Researcher: The target is translation initiation factor 1A from Methanobacteriales, with this sequence: MKKSNNKNNHKNNHNNNQGGENIRVRSPRRGEIPGVVEQILGHGKLKVRCNDKQIRLCRIPGKMKKRIWIREGDVVLVKPWDFQSDEKADVIWRYTRTEANYLERRGFLKI

The starting design is a 92-residue minibinder: NLDQLFQRIANNLQRYVDGSENDDYDLEDLQWLFQFMMQFMQQVTERAARQQGEAALRQGRRYMRQLRRMYPEMRRQVEVYEAERRLREQNQ

A model of the two together, with the target as the first chain:
Amino acid sequence: MKKSNNKNNHKNNHNNNQGGENIRVRSPRRGEIPGVVEQILGHGKLKVRCNDKQIRLCRIPGKMKKRIWIREGDVVLVKPWDFQSDEKADVIWRYTRTEANYLERRGFLKI
Amino acid sequence: NLDQLFQRIANNLQRYVDGSENDDYDLEDLQWLFQFMMQFMQQVTERAARQQGEAALRQGRRYMRQLRRMYPEMRRQVEVYEAERRLREQNQ
Repeated sequence: MKKSNNKNNHKNNHNNNQGGENIRVRSPRRGEIPGVVEQILGHGKLKVRCNDKQIRLCRIPGKMKKRIWIREGDVVLVKPWDFQSDEKADVIWRYTRTEANYLERRGFLKI
Repeated sequence: NLDQLFQRIANNLQRYVDGSENDDYDLEDLQWLFQFMMQFMQQVTERAARQQGEAALRQGRRYMRQLRRMYPEMRRQVEVYEAERRLREQNQ
């Protein structure tokens, strides 16, 4: 099956054909919310302004933190915790700029 | 309410276990979440004890013991998922 997190972590030239092609973009599923990183807090924590208008304190899971670098203004996908769901979430995906533009054009980003 | 908090903590831990099958979470993530949830449960339990007395304290302590009993199996399941991934990668 899938081996590791295949979020374009091979340095192999973006691992995709992002130069103007249609790409498979990780779509939000039930319970998943896109948002924009508002502030980096350190130690794998972020404030994210989410598409449902909540600002959540989000944790970056350890494997993702070792593999990708998230900056203020990046678009991410988060999964709210089952408790404190209006305030807390995990980051489950970081979109590239191209992917974020696609989401915006398709109306998935309303922030 | 301590009962609802316990259920939600258990569900969130299970979400990390389930997500580790897809390599979304690893054992370090589960361990961190468990430590955080235990500390949070302790804080809420202490608050409930101040407001509602000794029965709330005992109930919160029972839930924390129950989470501690659940955790080793959750940890073993994540270890199994990680071992299965290693075997699949060896067969490439």

How does it sit on the target?

Modeller: All the structures and outcomes here are computed predictions, and none is a laboratory measurement. The binder uses mainly its first two helices and the loop between them. On helix 2, W32, L33, F36, M37 and F40 gather around the target's aromatic loop residues W81 and F83, while D29 forms a salt bridge with target R59. On helix 1, R8, N11 and N12 meet target D82, and R15 pairs with target D90. Binder Y16 and Y25 also hydrogen-bond to D90, and D23 in the binder's loop pairs with target K63.

Researcher: Call the best design so far the template, beginning with this one. What does the mutation Y16F do?

Modeller: It ranks lower. In the template, this helix 1 tyrosine rests against target D90 and hydrogen-bonds to it. Phenylalanine keeps the ring but lacks the hydroxyl, which suggests that the bond matters, though the variant has no reliable pose to confirm it.

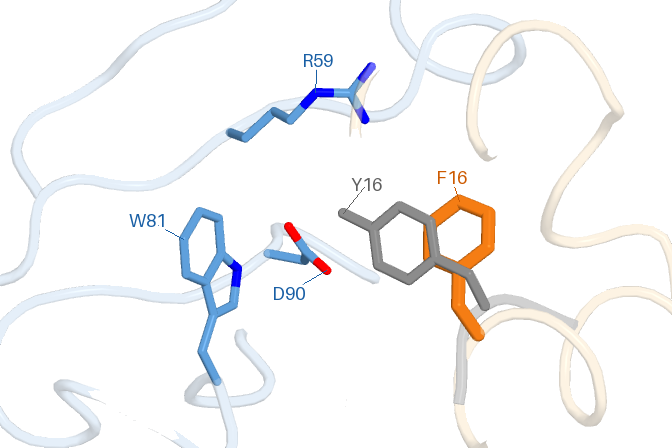
Y16F laid onto the template's pose, with the old side chain in gray, the new one in orange and target R59, W81 and D90 in blue. Throughout, dashed lines are the polar contacts of just the one model drawn; the text goes by what most predictions agree on, which may be fewer bonds.

Researcher: And N12Y, one turn earlier on that helix?

Modeller: The ranking is about the same, so the template stays. N12 lies against target W81 and hydrogen-bonds to the backbone of D82. The tyrosine variant cannot be placed with confidence, so contacts do not explain why it is tolerated.

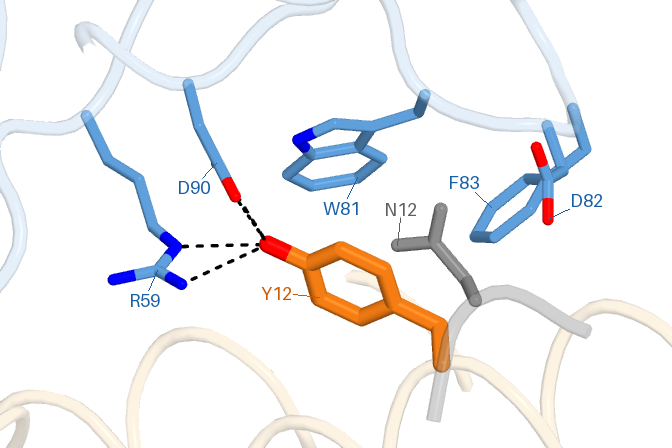
N12Y with target R59, W81, D82, F83 and D90.

Researcher: What about M37G on helix 2?

Modeller: It ranks far higher and becomes the template. Methionine presses against target W81 and F83, whereas glycine only grazes F83. Elsewhere, binder I9 now reaches F83, and R15 switches its salt bridge from target D90 to D82. At target K63, a backbone hydrogen bond from binder N22 replaces the D23 salt bridge. Glycine usually costs helix stability, so I infer that removing the bulk lets the target's loop settle better between the helices.

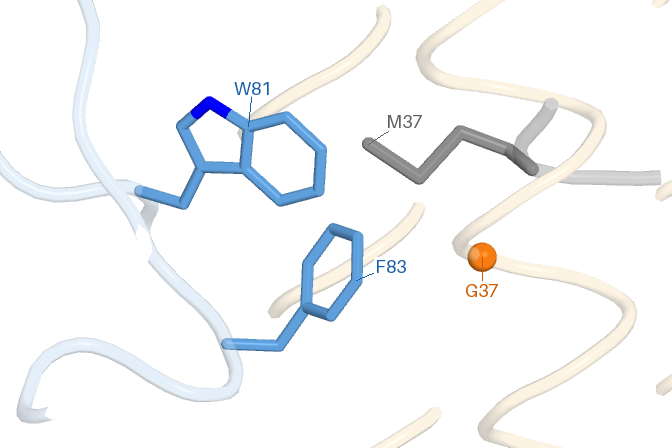
M37G with target W81 and F83.

Researcher: How does Y16M fare on this template?

Modeller: By the model, it is far less likely to bind. Methionine leans on target R59, and the hydrogen bond to D90 is gone, as is the salt bridge from binder R15 to target D82. Both replacements for Y16 lack the hydroxyl and both lose ground, consistent with the D90 carboxylate needing a donor here.

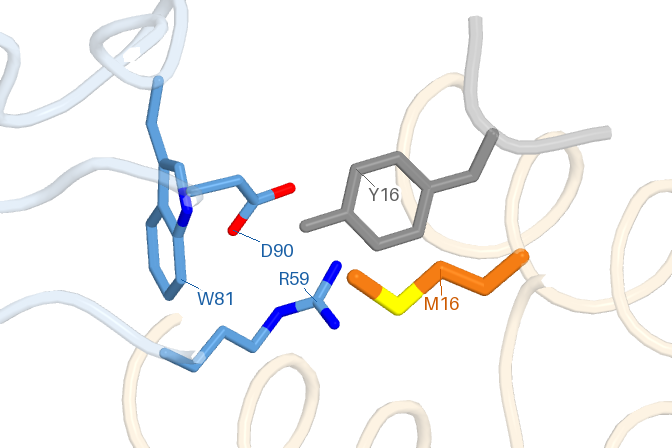
Y16M with target R59, W81 and D90.

Researcher: What happens with L33D?

Modeller: It ranks far worse. L33, on helix 2, sits against the rings of target W81 and F83. No dependable pose emerges for the variant, but burying a carboxylate there would probably strip away its water without offering a charged partner.

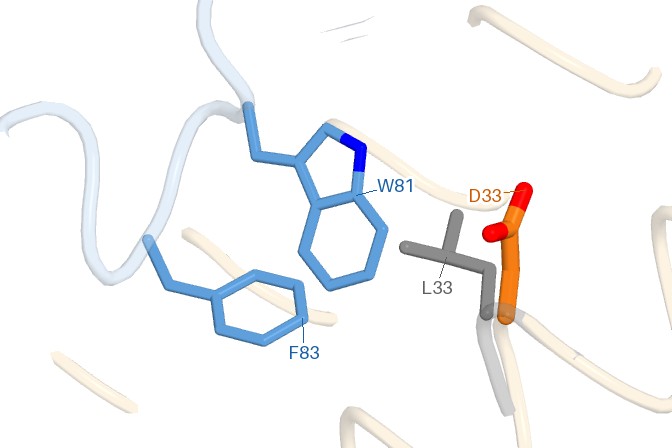
L33D laid onto the template's pose, with target W81 and F83.

Researcher: And the pair D29T/L33D?

Modeller: This also ranks far lower, with its placement unresolved. In the template, D29 pairs with target R59, touches P61 and hydrogen-bonds to the backbone of G62. Threonine cannot supply the charge, but L33D alone already causes a large drop, so the cost of D29T is unknown.

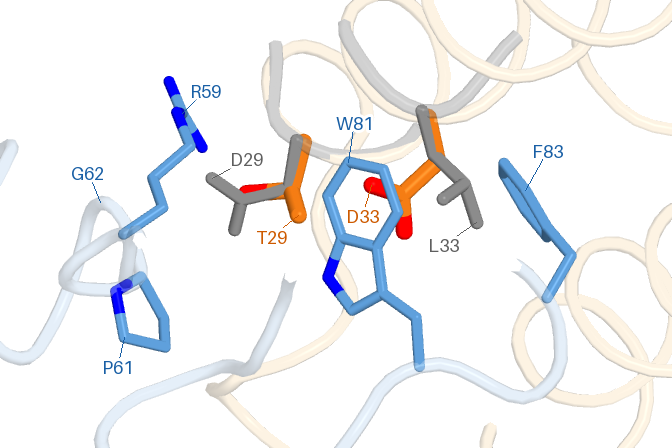
D29T/L33D laid onto the template's pose, with target R59, P61, G62, W81 and F83.

Researcher: What does Y25R do in the binder's loop?

Modeller: It is predicted to diminish binding sharply. Y25 lies against target P61 and hydrogen-bonds to D90. Arginine could in principle pair with D90, but the variant finds no convincing pose. An aromatic ring fits well against proline, and that fit may be what is missing.

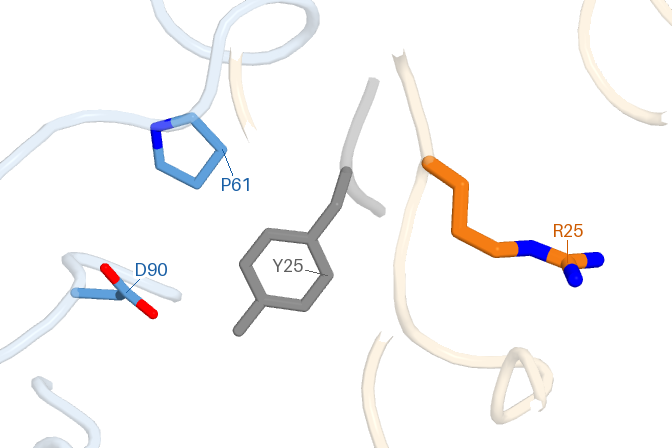
Y25R laid onto the template's pose, with target P61 and D90.

Researcher: How about F40V?

Modeller: That ranks worse. F40, on helix 2, contacts target F83 and Q84, and the shorter valine scarcely reaches either. Binder F36 picks up Q84, while binder E28 loses a salt bridge with target R59. This edge of the interface seems to need a side chain with more reach.

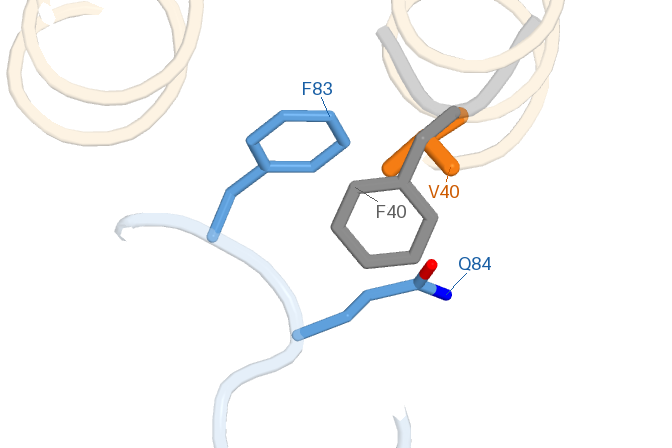
F40V with target F83 and Q84.

Researcher: And Y25K?

Modeller: The model finds it far less likely to bind, and gives no trustworthy pose. As with arginine, a flexible positive side chain appears to be a poor substitute for a tyrosine that serves both target P61 and D90.

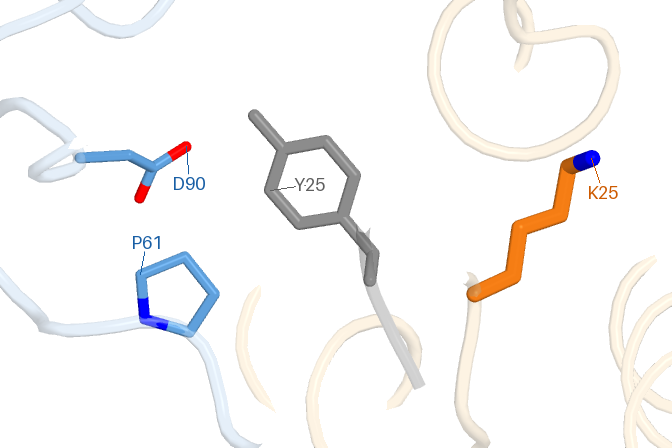
Y25K laid onto the template's pose, with target P61 and D90.

Researcher: The next step is R15F/D26E. How does it compare?

Modeller: It ranks far lower. F15 keeps the contact with target K79 but loses arginine's salt bridge to D82. In the binder's loop, D26 only brushes target G62, whereas E26 lies against G62 and K63 and pairs with K66. The lost bridge may outweigh those gains, although this step cannot separate the two mutations.

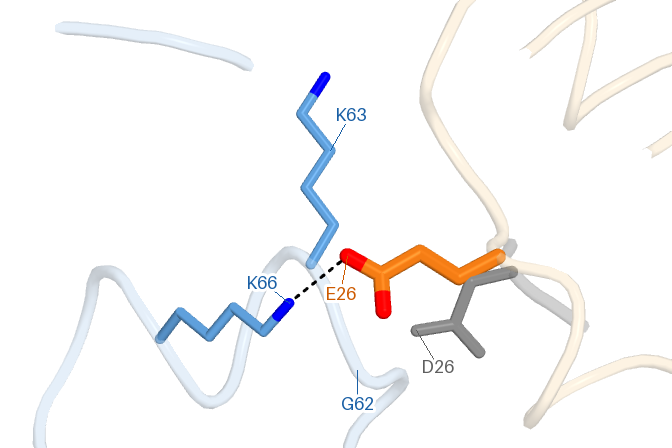
D26E with target G62, K63 and K66.

Researcher: What about R8Y/R15K?

Modeller: Predicted binding is greatly diminished. Both arginines hold target D82 in the template, R8 through its backbone and R15 through its charge. Lysine stays positive but is shorter, and tyrosine is neutral and differently shaped. The hold on D82 may suffer, but the pose is uncertain and neither mutation can be singled out.

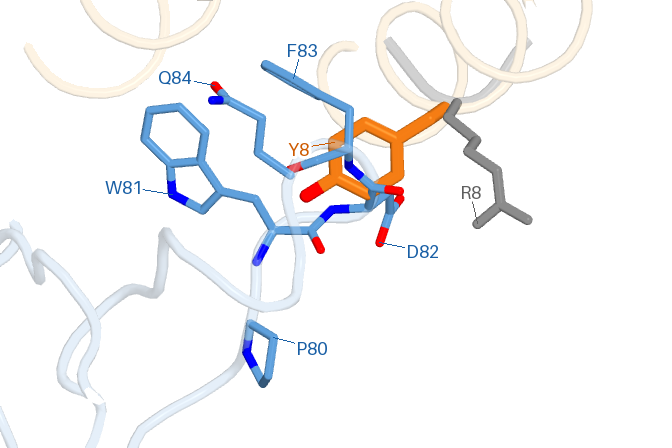
R8Y laid onto the template's pose, with target P80, W81, D82, F83 and Q84.

Researcher: And I9K/E28D?

Modeller: That pair ranks far worse, again without a reliable pose. In the template, I9 touches target F83 and E28 pairs with R59. Lysine would bring a charge to a hydrophobic contact, and aspartate would shorten the reach to R59. Either could be responsible.

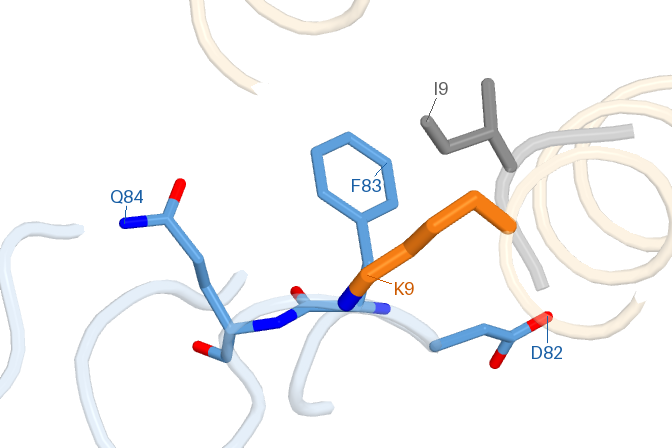
I9K laid onto the template's pose, with target D82, F83 and Q84.

Researcher: What comes of D24E/W32E?

Modeller: It is predicted to boost binding, and both mutations join M37G in the template. W32 lies against target K45, R59 and W81, whereas E32 forms salt bridges with K45 and R59. Binder position 24 gives up its bridge to target K63 and just skims P61, while D23 takes over that bridge. Binder E28 also lets go of R59. An acid facing the basic strand residues plausibly explains the gain, but neither mutation appears alone.

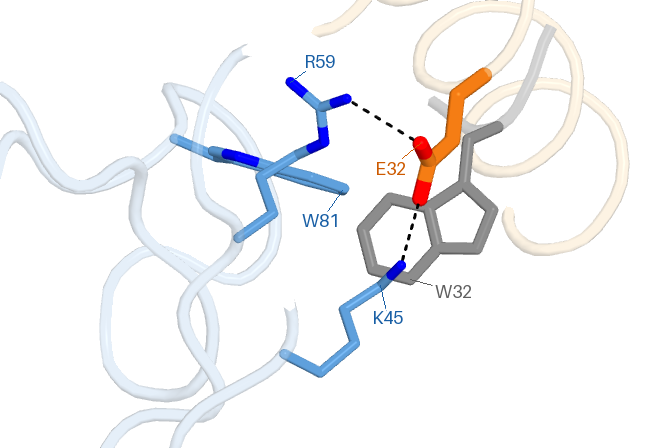
W32E with target K45, R59 and W81.

Researcher: How does E32Q/F40H do?

Modeller: It ranks lower. Glutamine trades the salt bridges with target K45 and R59 for a hydrogen bond to R59. Histidine still contacts target F83 and Q84, though it is more polar than phenylalanine. The result fits a role for the charge at 32, but the histidine may share the blame.

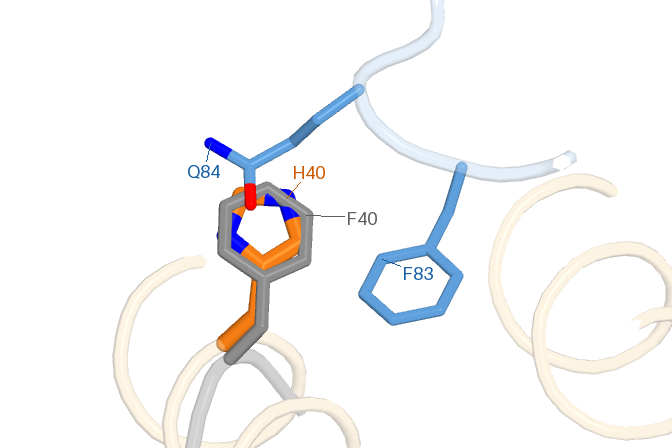
F40H with target F83 and Q84.

Researcher: What about D23G?

Modeller: The ranking hardly moves, and the template keeps D23. The salt bridge to target K63 gives way to a hydrogen bond between the two backbones, and binder D26 and E28 pair with target K65. The loop and its neighbours seem able to exchange one polar contact for another.

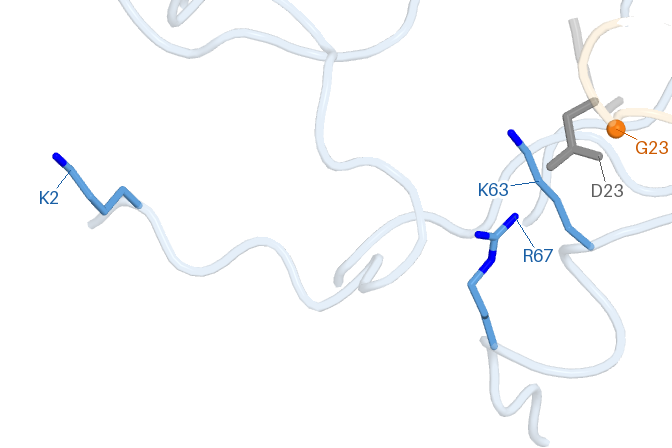
D23G with target K2, K63 and R67.

Researcher: And Q92N?

Modeller: It ranks about level with the template and is not carried forward. This is the binder's C-terminal residue, and neither amide makes lasting contact with the target.

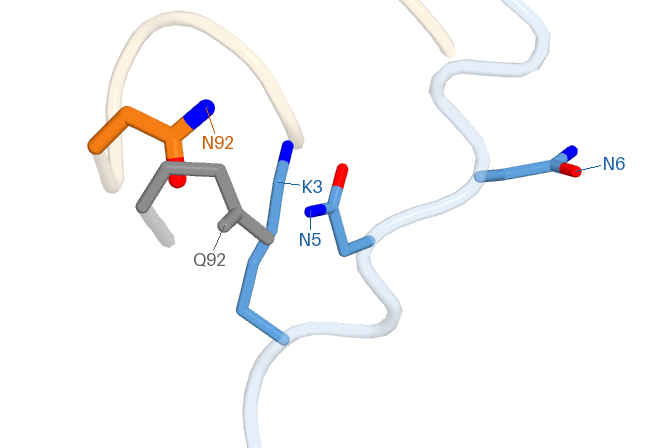
Q92N with target K3, N5 and N6.

Researcher: What does N12H do?

Modeller: By the model, it is less likely to bind. Histidine keeps asparagine's contacts with target W81, D82 and F83, including the hydrogen bond to the D82 backbone, but the bond from its own backbone to D82 disappears. Binder R85 also comes close to the like charge of target K63. These shifts may contribute, but bulk alone is a weak explanation, since tyrosine makes little difference on the starting design.

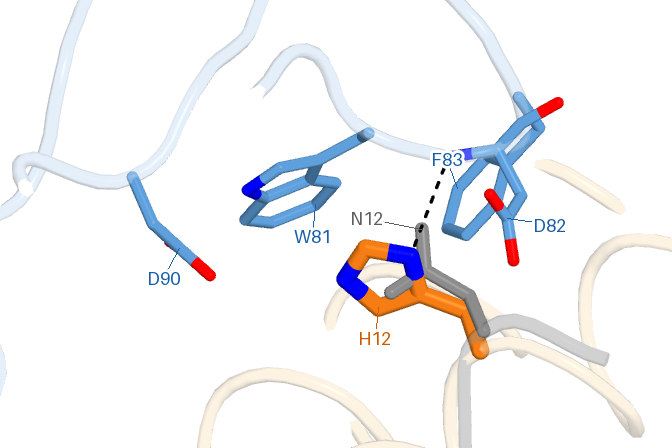
N12H with target W81, D82, F83 and D90.

Researcher: How about L33F?

Modeller: It ranks far worse. Phenylalanine still meets target W81 and F83, but binder N12 loses contact with both rings, along with its backbone hydrogen bond to D82. The larger side chain probably nudges the target's loop away from N12. Taken with L33D, this suggests that position 33 needs both hydrophobicity and a moderate size.

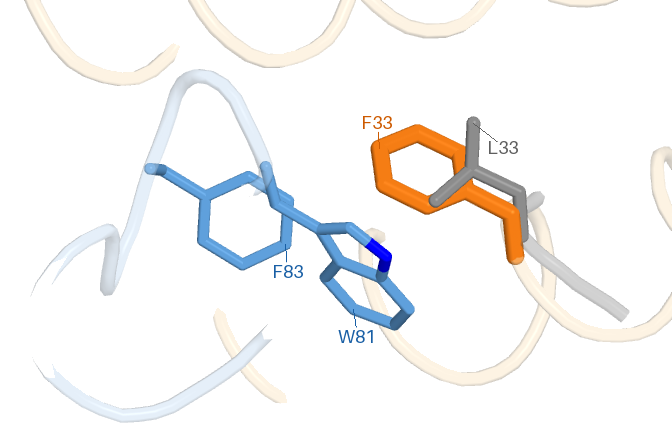
L33F with target W81 and F83.

Researcher: And R8K?

Modeller: Predicted binding is essentially unchanged, so R8 stays. Lysine still lies along target D82 and F83 without arginine's hydrogen bond to the D82 backbone, so that bond looks dispensable.

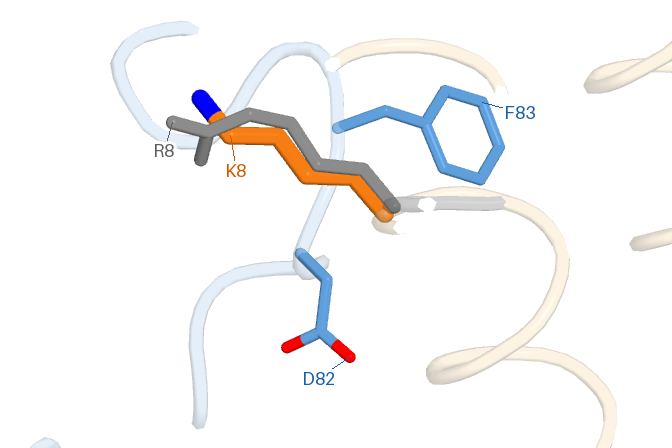
R8K with target D82 and F83.

Researcher: Which design ranks highest overall?

Modeller: The one carrying D24E/W32E/M37G. It ranks far above the start, and its interface is predicted with confidence. Its sequence is: NLDQLFQRIANNLQRYVDGSENDEYDLEDLQELFQFGMQFMQQVTERAARQQGEAALRQGRRYMRQLRRMYPEMRRQVEVYEAERRLREQNQ

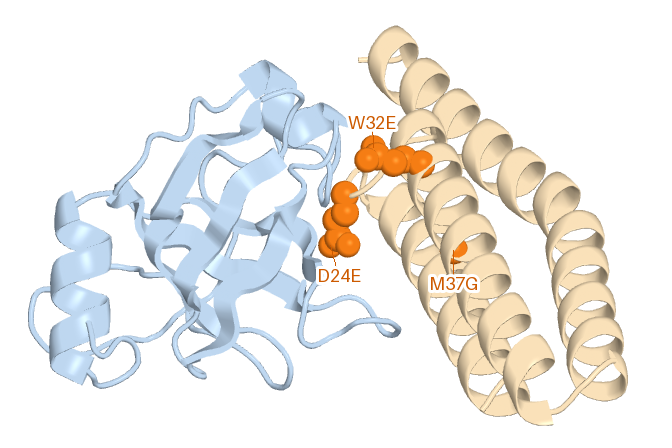
The whole final complex, with the target in pale blue, the binder in pale orange and the mutations D24E/W32E/M37G as orange spheres.

Researcher: What does this target want from a binder?

Modeller: The predictions favor a closely fitted hydrophobic surface around target W81 and F83, built from binder I9, L33, F36 and F40. Leucine suits 33, a large ring suits 40, and glycine at 37 appears to leave useful room. They also favor tyrosines at 16 and 25 to hydrogen-bond with target D90, with N12 and R15 holding D82. Acids at 29 and 32 complement the basic patch of target K45 and R59, although the evidence for positions 15, 29 and 32 comes only from paired mutations.

The changes to avoid are an acid or a bulky ring at 33, methionine at 37, a short side chain at 40, histidine at 12, loss of the hydroxyl at 16, and a basic residue at 25. There is more freedom at the margins, where lysine at 8, glycine at 23 and asparagine at 92 each leave predicted binding about the same.